A phenylalanine in a loop of the target sits at the centre of this site, ringed by side chains from a nanobody binder. The target is an Asn/Gln amidotransferase domain-containing protein from a Candidatus Lokiarchaeota archaeon, possibly just one domain of it.

Target: MITKSDKPTFSIEQIKKTLKIEKISEQELKNIIEDIVNKNIELVKEKEMRAMGPLMGEVMQEVRGKIDGKLVSNELKIILQKKLKELK

Starting nanobody: QVQLQESGGGLVQAGGSLRLSCTTSGLTYRIKIVSWFRQAPGEEREFVGAIVRLAGATYYADSVKGRFTISRDNAKNTFYLQMNSLKTEDTAVYYCAAVVRLPGGDRVRPDYWGQGTQVTVSS

Predicted structure:
Amino acid sequence: MITKSDKPTFSIEQIKKTLKIEKISEQELKNIIEDIVNKNIELVKEKEMRAMGPLMGEVMQEVRGKIDGKLVSNELKIILQKKLKELK
Amino acid sequence: QVQLQESGGGLVQAGGSLRLSCTTSGLTYRIKIVSWFRQAPGEEREFVGAIVRLAGATYYADSVKGRFTISRDNAKNTFYLQMNSLKTEDTAVYYCAAVVRLPGGDRVRPDYWGQGTQVTVSS
């Protein structure tokens, strides 16, 4: 190994508990879902409501443990339905 | 992809204040931590402070505690480094950087970096 290490790191020891117990607001959830739906707009156009499964998977990667999962599925359903109506 | 762009650098007298901005774009919901680093000429990049994006908890290197404050403006996807009581030793290029992936250990390497903004503190 001849590579000089210049890739800086920092300690997260002081904030690990905060990262584990951190919660998000309903407004933050809505913003995240909208961003994910817009990122996946071609899937939404193709699959319509069948996009729920793949979208739910991606949303949960970001919000699992930070908000109630039932709220997540309800908000995703609402936002997806609204997006599909807008696309007509 | 996440992009970061710093702004607000410049020349300031010792004892003065300066606020840096870090504007984030792209897949910003993936950002877990925004951190600030600095690099003086001939030195390695040095950690300055960090903010947990969602919770807003902050922490700082000992050398800047009480003088620097990190905050977030959700409406603009912008993070700020308020630098007060500036010293000549604070002269450096300042970088903001985003952590998207959290390893299992106690240290992280930021995944995305801005290009830096120069801060020069004159005596």

All structures and binding effects here are computed, not measured. Numbering runs sequentially along each chain, without an antibody scheme. Every mutation is in the binder, and each step is compared with the parent, the best design so far.

## Step 1: Leu54 and Leu102

Is binding worse with Leu54 to His and Leu102 to Pro? Yes, it is predicted to be far worse. In the parent, these leucines lie against target Glu22 and Leu19, respectively. The variant cannot be placed reliably, so contacts offer no explanation, though proline may distort CDR3. The parent stays.

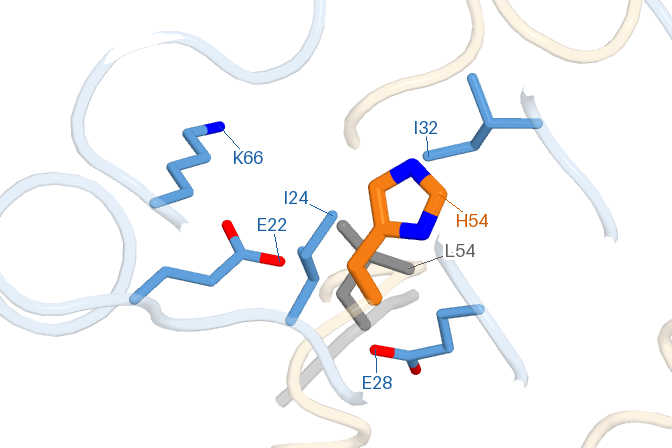
Leu54 to His near target Glu22 and Ile24, with the old side chain gray, the new one orange and target residues blue. Only one of the repeated predictions is pictured each time, with dashes for its possible hydrogen bonds; the description keeps to bonds found in a majority of the models.

## Step 2: Val108 and Arg109

Assume Val108 to Phe and Arg109 to Lys are introduced: does predicted binding drop? Yes, it drops, and neither is kept. Position 108 loses its backbone hydrogen bond with target Phe10, position 109 leaves target Lys7 and Thr9, and the binder shifts. The bulkier ring may hinder backbone pairing.

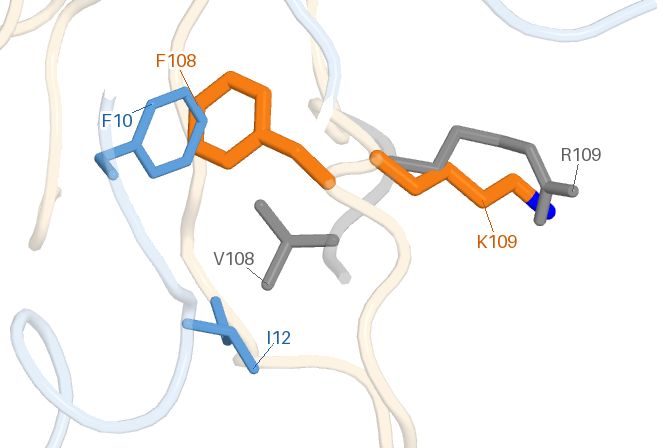
Val108 to Phe and Arg109 to Lys near target Phe10 and Ile12, with the parent overlaid on the new pose.

## Step 3: Val99 and Pro110

Do Val99 to Leu and Pro110 to Val favour or disfavour binding? They strongly disfavour it in the prediction, and are dropped. Both parent residues touch target Phe10. No dependable pose emerges, perhaps because the pocket around that ring tolerates little reshaping.

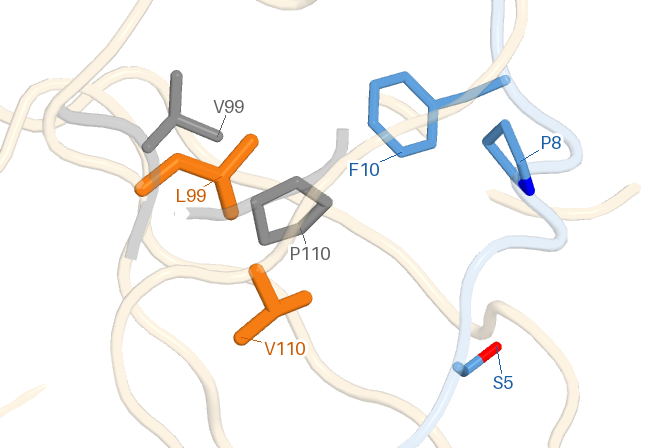
Pro110 to Val and Val99 to Leu near target Pro8 and Phe10.

## Step 4: Leu54 and Asp106

True or false: Leu54 to Phe with Asp106 to Val boosts affinity? True, predicted affinity rises, and this becomes the parent. Leucine meets only target Glu22, while the larger ring also reaches Ile24, Glu28 and Ile32, and its backbone hydrogen-bonds to Glu22.

Val106 gives up a salt bridge with target Lys16 but removes a negative charge beside target Glu13, keeping the backbone bond to target Ile12. The backbones of binder Gly104 and Gly105 now engage that lysine. Better packing, less repulsion or both could explain the gain.

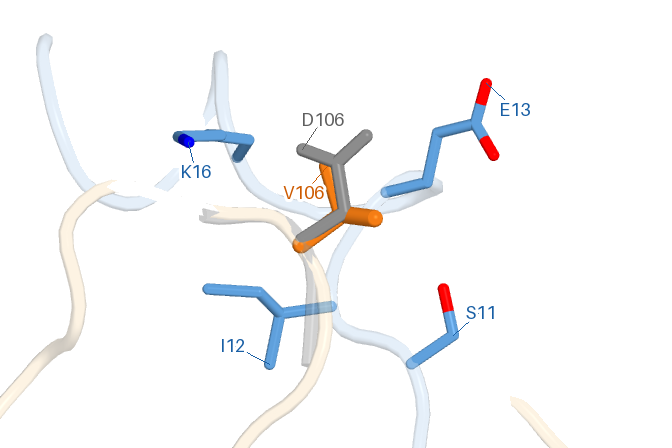
Asp106 to Val near target Ile12, Glu13 and Lys16.

## Step 5: Leu27 and Phe54

Do Leu27 to Thr and Phe54 to Leu improve or worsen binding? They worsen modelled binding greatly, so the parent stands. Position 27 leaves target Lys39 and only grazes Asp35, while position 54 no longer reaches target Glu28 and Ile32. Both smaller side chains probably bury less surface.

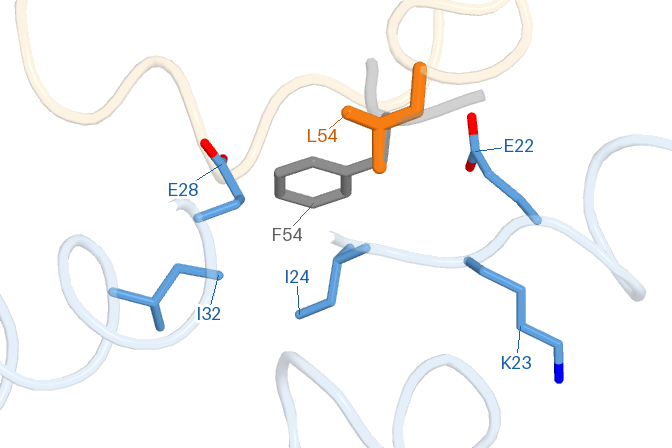
Phe54 to Leu near target Ile24, Glu28 and Ile32.

## Step 6: Leu27 and Arg107

Is Leu27 to Thr with Arg107 to Gly a favourable change? No, it is predicted to be unfavourable, and is discarded. Thr27 scarcely meets target Lys39, and glycine loses arginine's hydrogen bonds to target Thr9. The binder moves, giving up some packing on target Pro8 and Phe10.

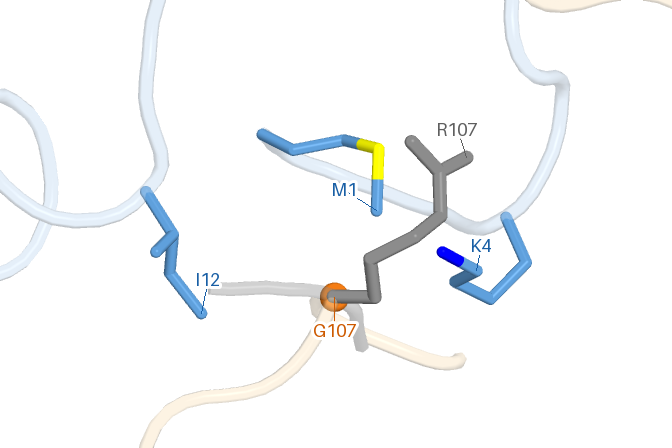
Arg107 to Gly near target Lys4 and Ile12, with the parent overlaid on the new pose.

## Step 7: Tyr29 and Val99

Does the variant with Tyr29 to Arg and Val99 to Ile bind less well? Yes, much less well by prediction, so the parent remains. Tyr29 covers target Ile32, Asp35, Ile36 and Glu62 and hydrogen-bonds to Glu58, while binder Val99 touches target Phe10. Arginine may suit the isoleucines poorly, but there is no trustworthy pose to check.

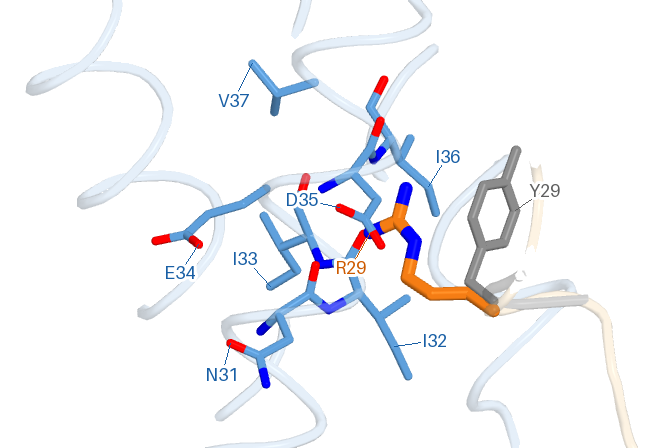
Tyr29 to Arg, overlaid on the parent's pose, near target Ile32, Asp35 and Ile36.

## Step 8: Tyr59 and Arg107

Suppose Tyr59 to Asp and Arg107 to Glu are made: is binding expected to fall? No, it stays about level, and the parent is retained. Position 59 trades target Phe10, Ser11 and Ile15 for Gln14. Glu107 keeps a hydrogen bond to target Thr9, though not to its backbone. New packing by binder Ala55 and Ala57 on target Glu22 and Thr18 may offset the losses.

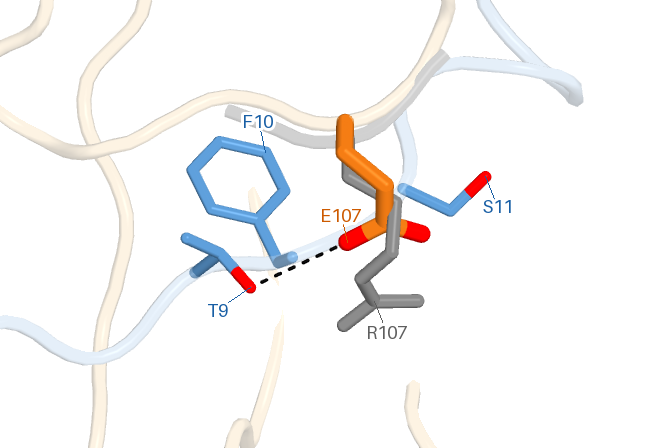
Arg107 to Glu near target Thr9, Phe10 and Ser11.

## Step 9: Tyr29 and Leu102

Do Tyr29 to Pro and Leu102 to Phe help or hinder binding? They hinder computed binding severely, and are dropped. Proline removes the ring lying on target Ile32 and Ile36, and phenylalanine adds bulk where leucine meets target Leu19. With the variant's placement uncertain, the cause stays open.

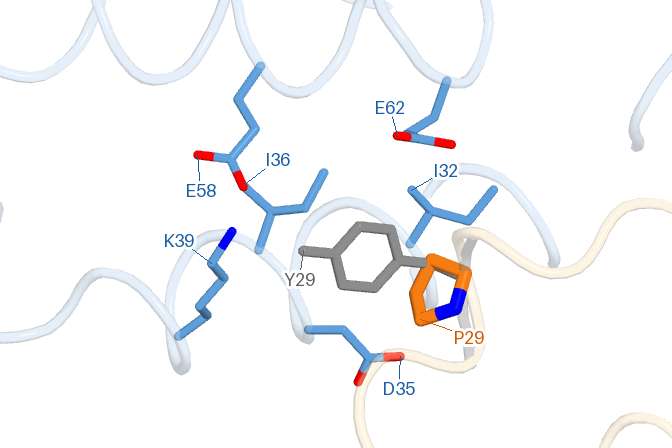
Tyr29 to Pro, overlaid on the parent's pose, near target Ile32, Ile36 and Glu58.

## Step 10: Ala50 and Arg109

True or false: Ala50 to Gly with Arg109 to Gln raises affinity? False; predicted affinity falls, and the parent stays. Position 50 loses its light touch on target Phe10. Position 109 loses packing on target Lys7 and Thr9 and a hydrogen bond to the Lys7 backbone. The binder also shifts, apparently loosening its hold on target Pro8 and Phe10.

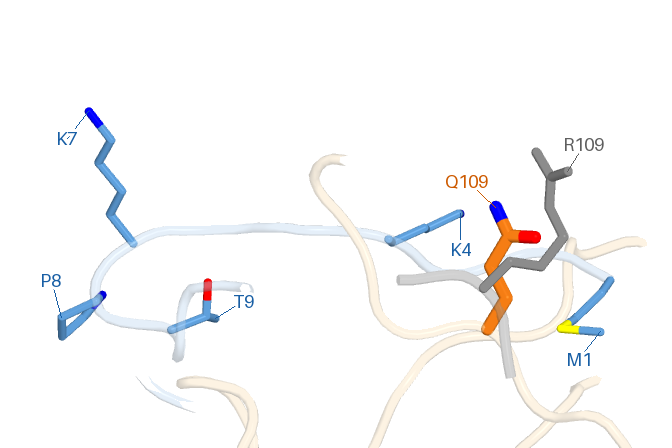
Arg109 to Gln near target Lys7, Pro8 and Thr9.

## Step 11: Phe54 and Arg109

Do Phe54 to Trp and Arg109 to Glu improve or worsen binding? They improve predicted binding, and both pass into the new parent. Tryptophan keeps phenylalanine's contacts and extends to target Lys66. Glu109 loses target Thr9 and the hydrogen bond to Lys7, but still rests on that lysine, now with an opposite charge. Either the broader ring or the charge match may help.

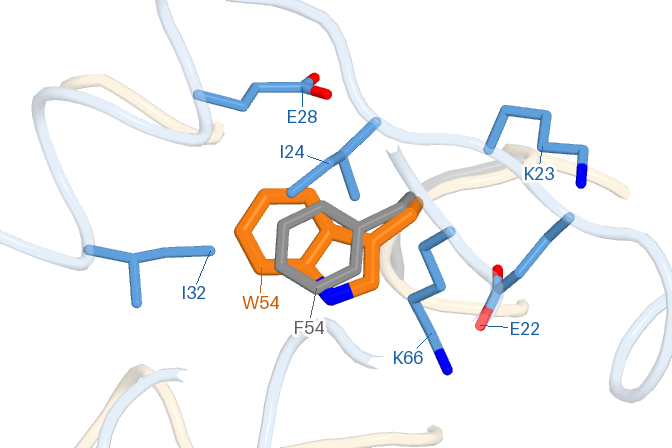
Phe54 to Trp near target Ile24, Ile32 and Lys66.

## Step 12: Trp54 and Tyr59

Could Trp54 to Leu with Tyr59 to Asp be favourable? No, the prediction is strongly unfavourable, and neither is kept. Leucine falls short of target Glu28, Ile32 and Lys66, and aspartate again leaves target Phe10, Ser11 and Ile15. Since Asp59 is tolerated in step 8, suspicion falls on position 54, although the accompanying changes differ.

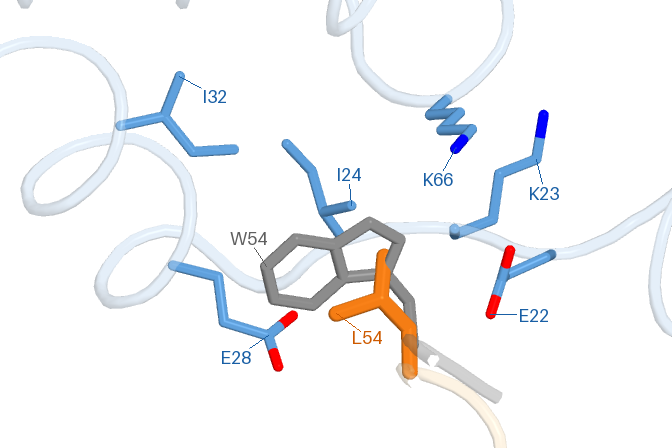
Trp54 to Leu near target Glu28, Ile32 and Lys66.

## Step 13: Tyr59 and Glu109

Is binding poorer with Tyr59 to Met and Glu109 to Tyr? Yes, it is modelled as poorer, so the parent holds. Methionine keeps target Ile15 but loses Phe10 and the hydrogen bond to the Ser11 backbone. Tyr109 adds target Pro8 and Thr9 but removes the negative charge beside Lys7. Its wider contact apparently fails to compensate.

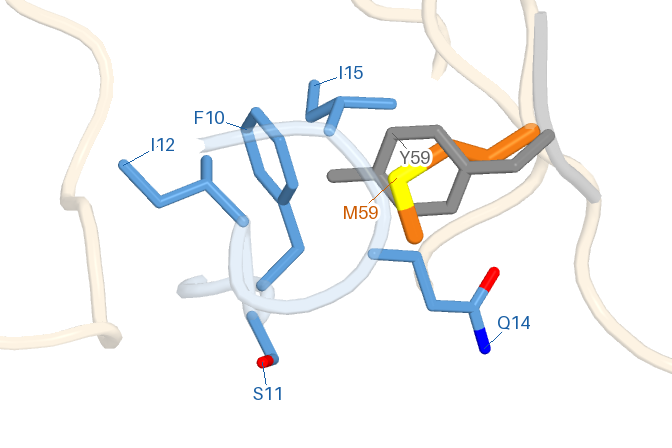
Tyr59 to Met near target Phe10, Ser11 and Ile15.

## Step 14: Leu27 and Val108

Given Leu27 to Met and Val108 to Leu, is binding predicted to drop? Yes, and both are set aside. Met27 still meets target Lys39, but position 108 loses its packing and backbone bond with target Phe10 as the binder shifts. The resemblance to step 2 suggests little room beyond valine.

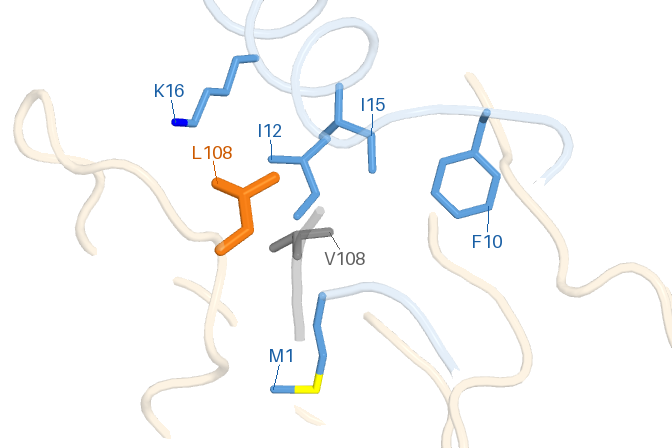
Val108 to Leu near target Phe10, Ile12 and Ile15.

## Step 15: Ala57 and Leu102

Do Ala57 to Gly and Leu102 to Met favour or disfavour binding? They disfavour computed binding, leaving the parent in place. Position 57 still brushes target Thr18, and position 102 still meets target Leu19, so these contacts explain little. CDR3 may settle differently, since it loses the hydrogen bond from its Gly104 to target Lys16 and its packing on target Glu13.

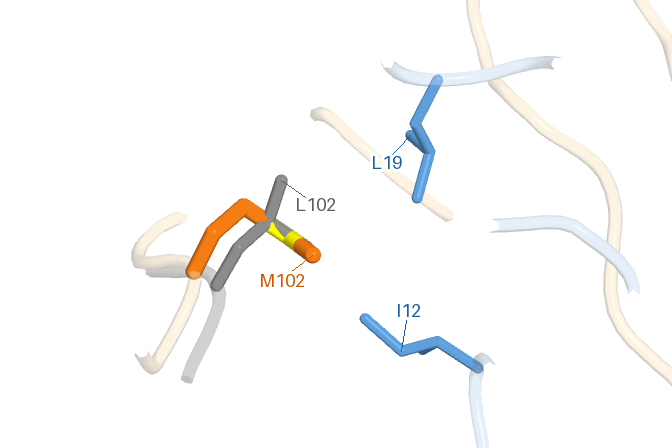
Leu102 to Met near target Ile12 and Leu19.

## Step 16: Tyr29 and Val106

True or false: Tyr29 to His with Val106 to Gly increases affinity? False; predicted affinity falls sharply, and the parent stays. No reliable pose is available. Histidine may cover target Ile32 and Ile36 less well than tyrosine, and glycine may loosen the backbone paired with target Ile12.

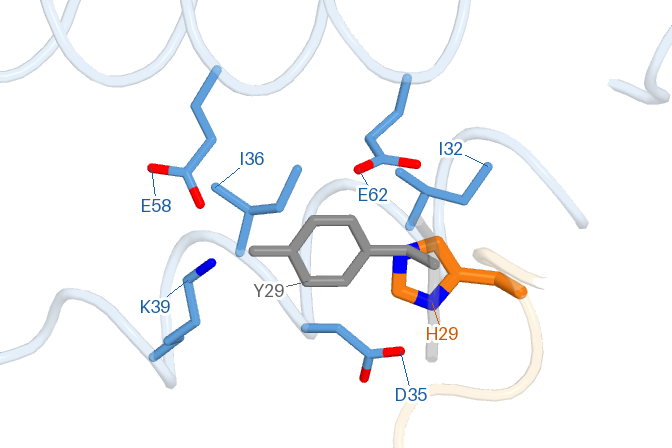
Tyr29 to His near target Ile32, Ile36 and Glu58.

## What this target wants

The best design carries Leu54 to Trp, Asp106 to Val and Arg109 to Glu. It is predicted to bind far better than the start, with moderate confidence in the modelled interface.

Final nanobody: QVQLQESGGGLVQAGGSLRLSCTTSGLTYRIKIVSWFRQAPGEEREFVGAIVRWAGATYYADSVKGRFTISRDNAKNTFYLQMNSLKTEDTAVYYCAAVVRLPGGVRVEPDYWGQGTQVTVSS

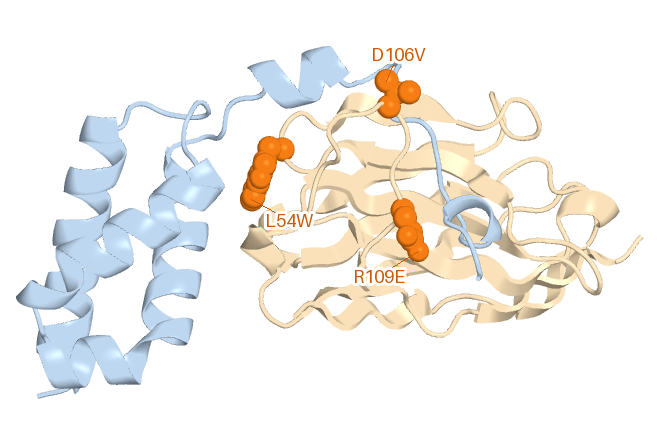
The final complex, with the target pale blue, the binder pale orange and side chains that differ from the start as orange spheres.

The predictions favour a snug pocket for target Phe10, lined by binder residues including Ile33, Phe37, Phe47, Tyr59, Val99 and Pro110, with Val106 and Val108 bonding to the target loop's backbone. Toward the target's helices, they favour binder Tyr29, leucines at 27 and 102, and a large aromatic at 54. They also favour an uncharged valine at 106, beside target Glu13, and glutamate at 109, beside target Lys7.

They argue against enlarging binder Val99 or Val108, shrinking the aromatic at 54, and replacing Tyr29 or Leu102. Because every step pairs two mutations, each single-position preference remains an inference.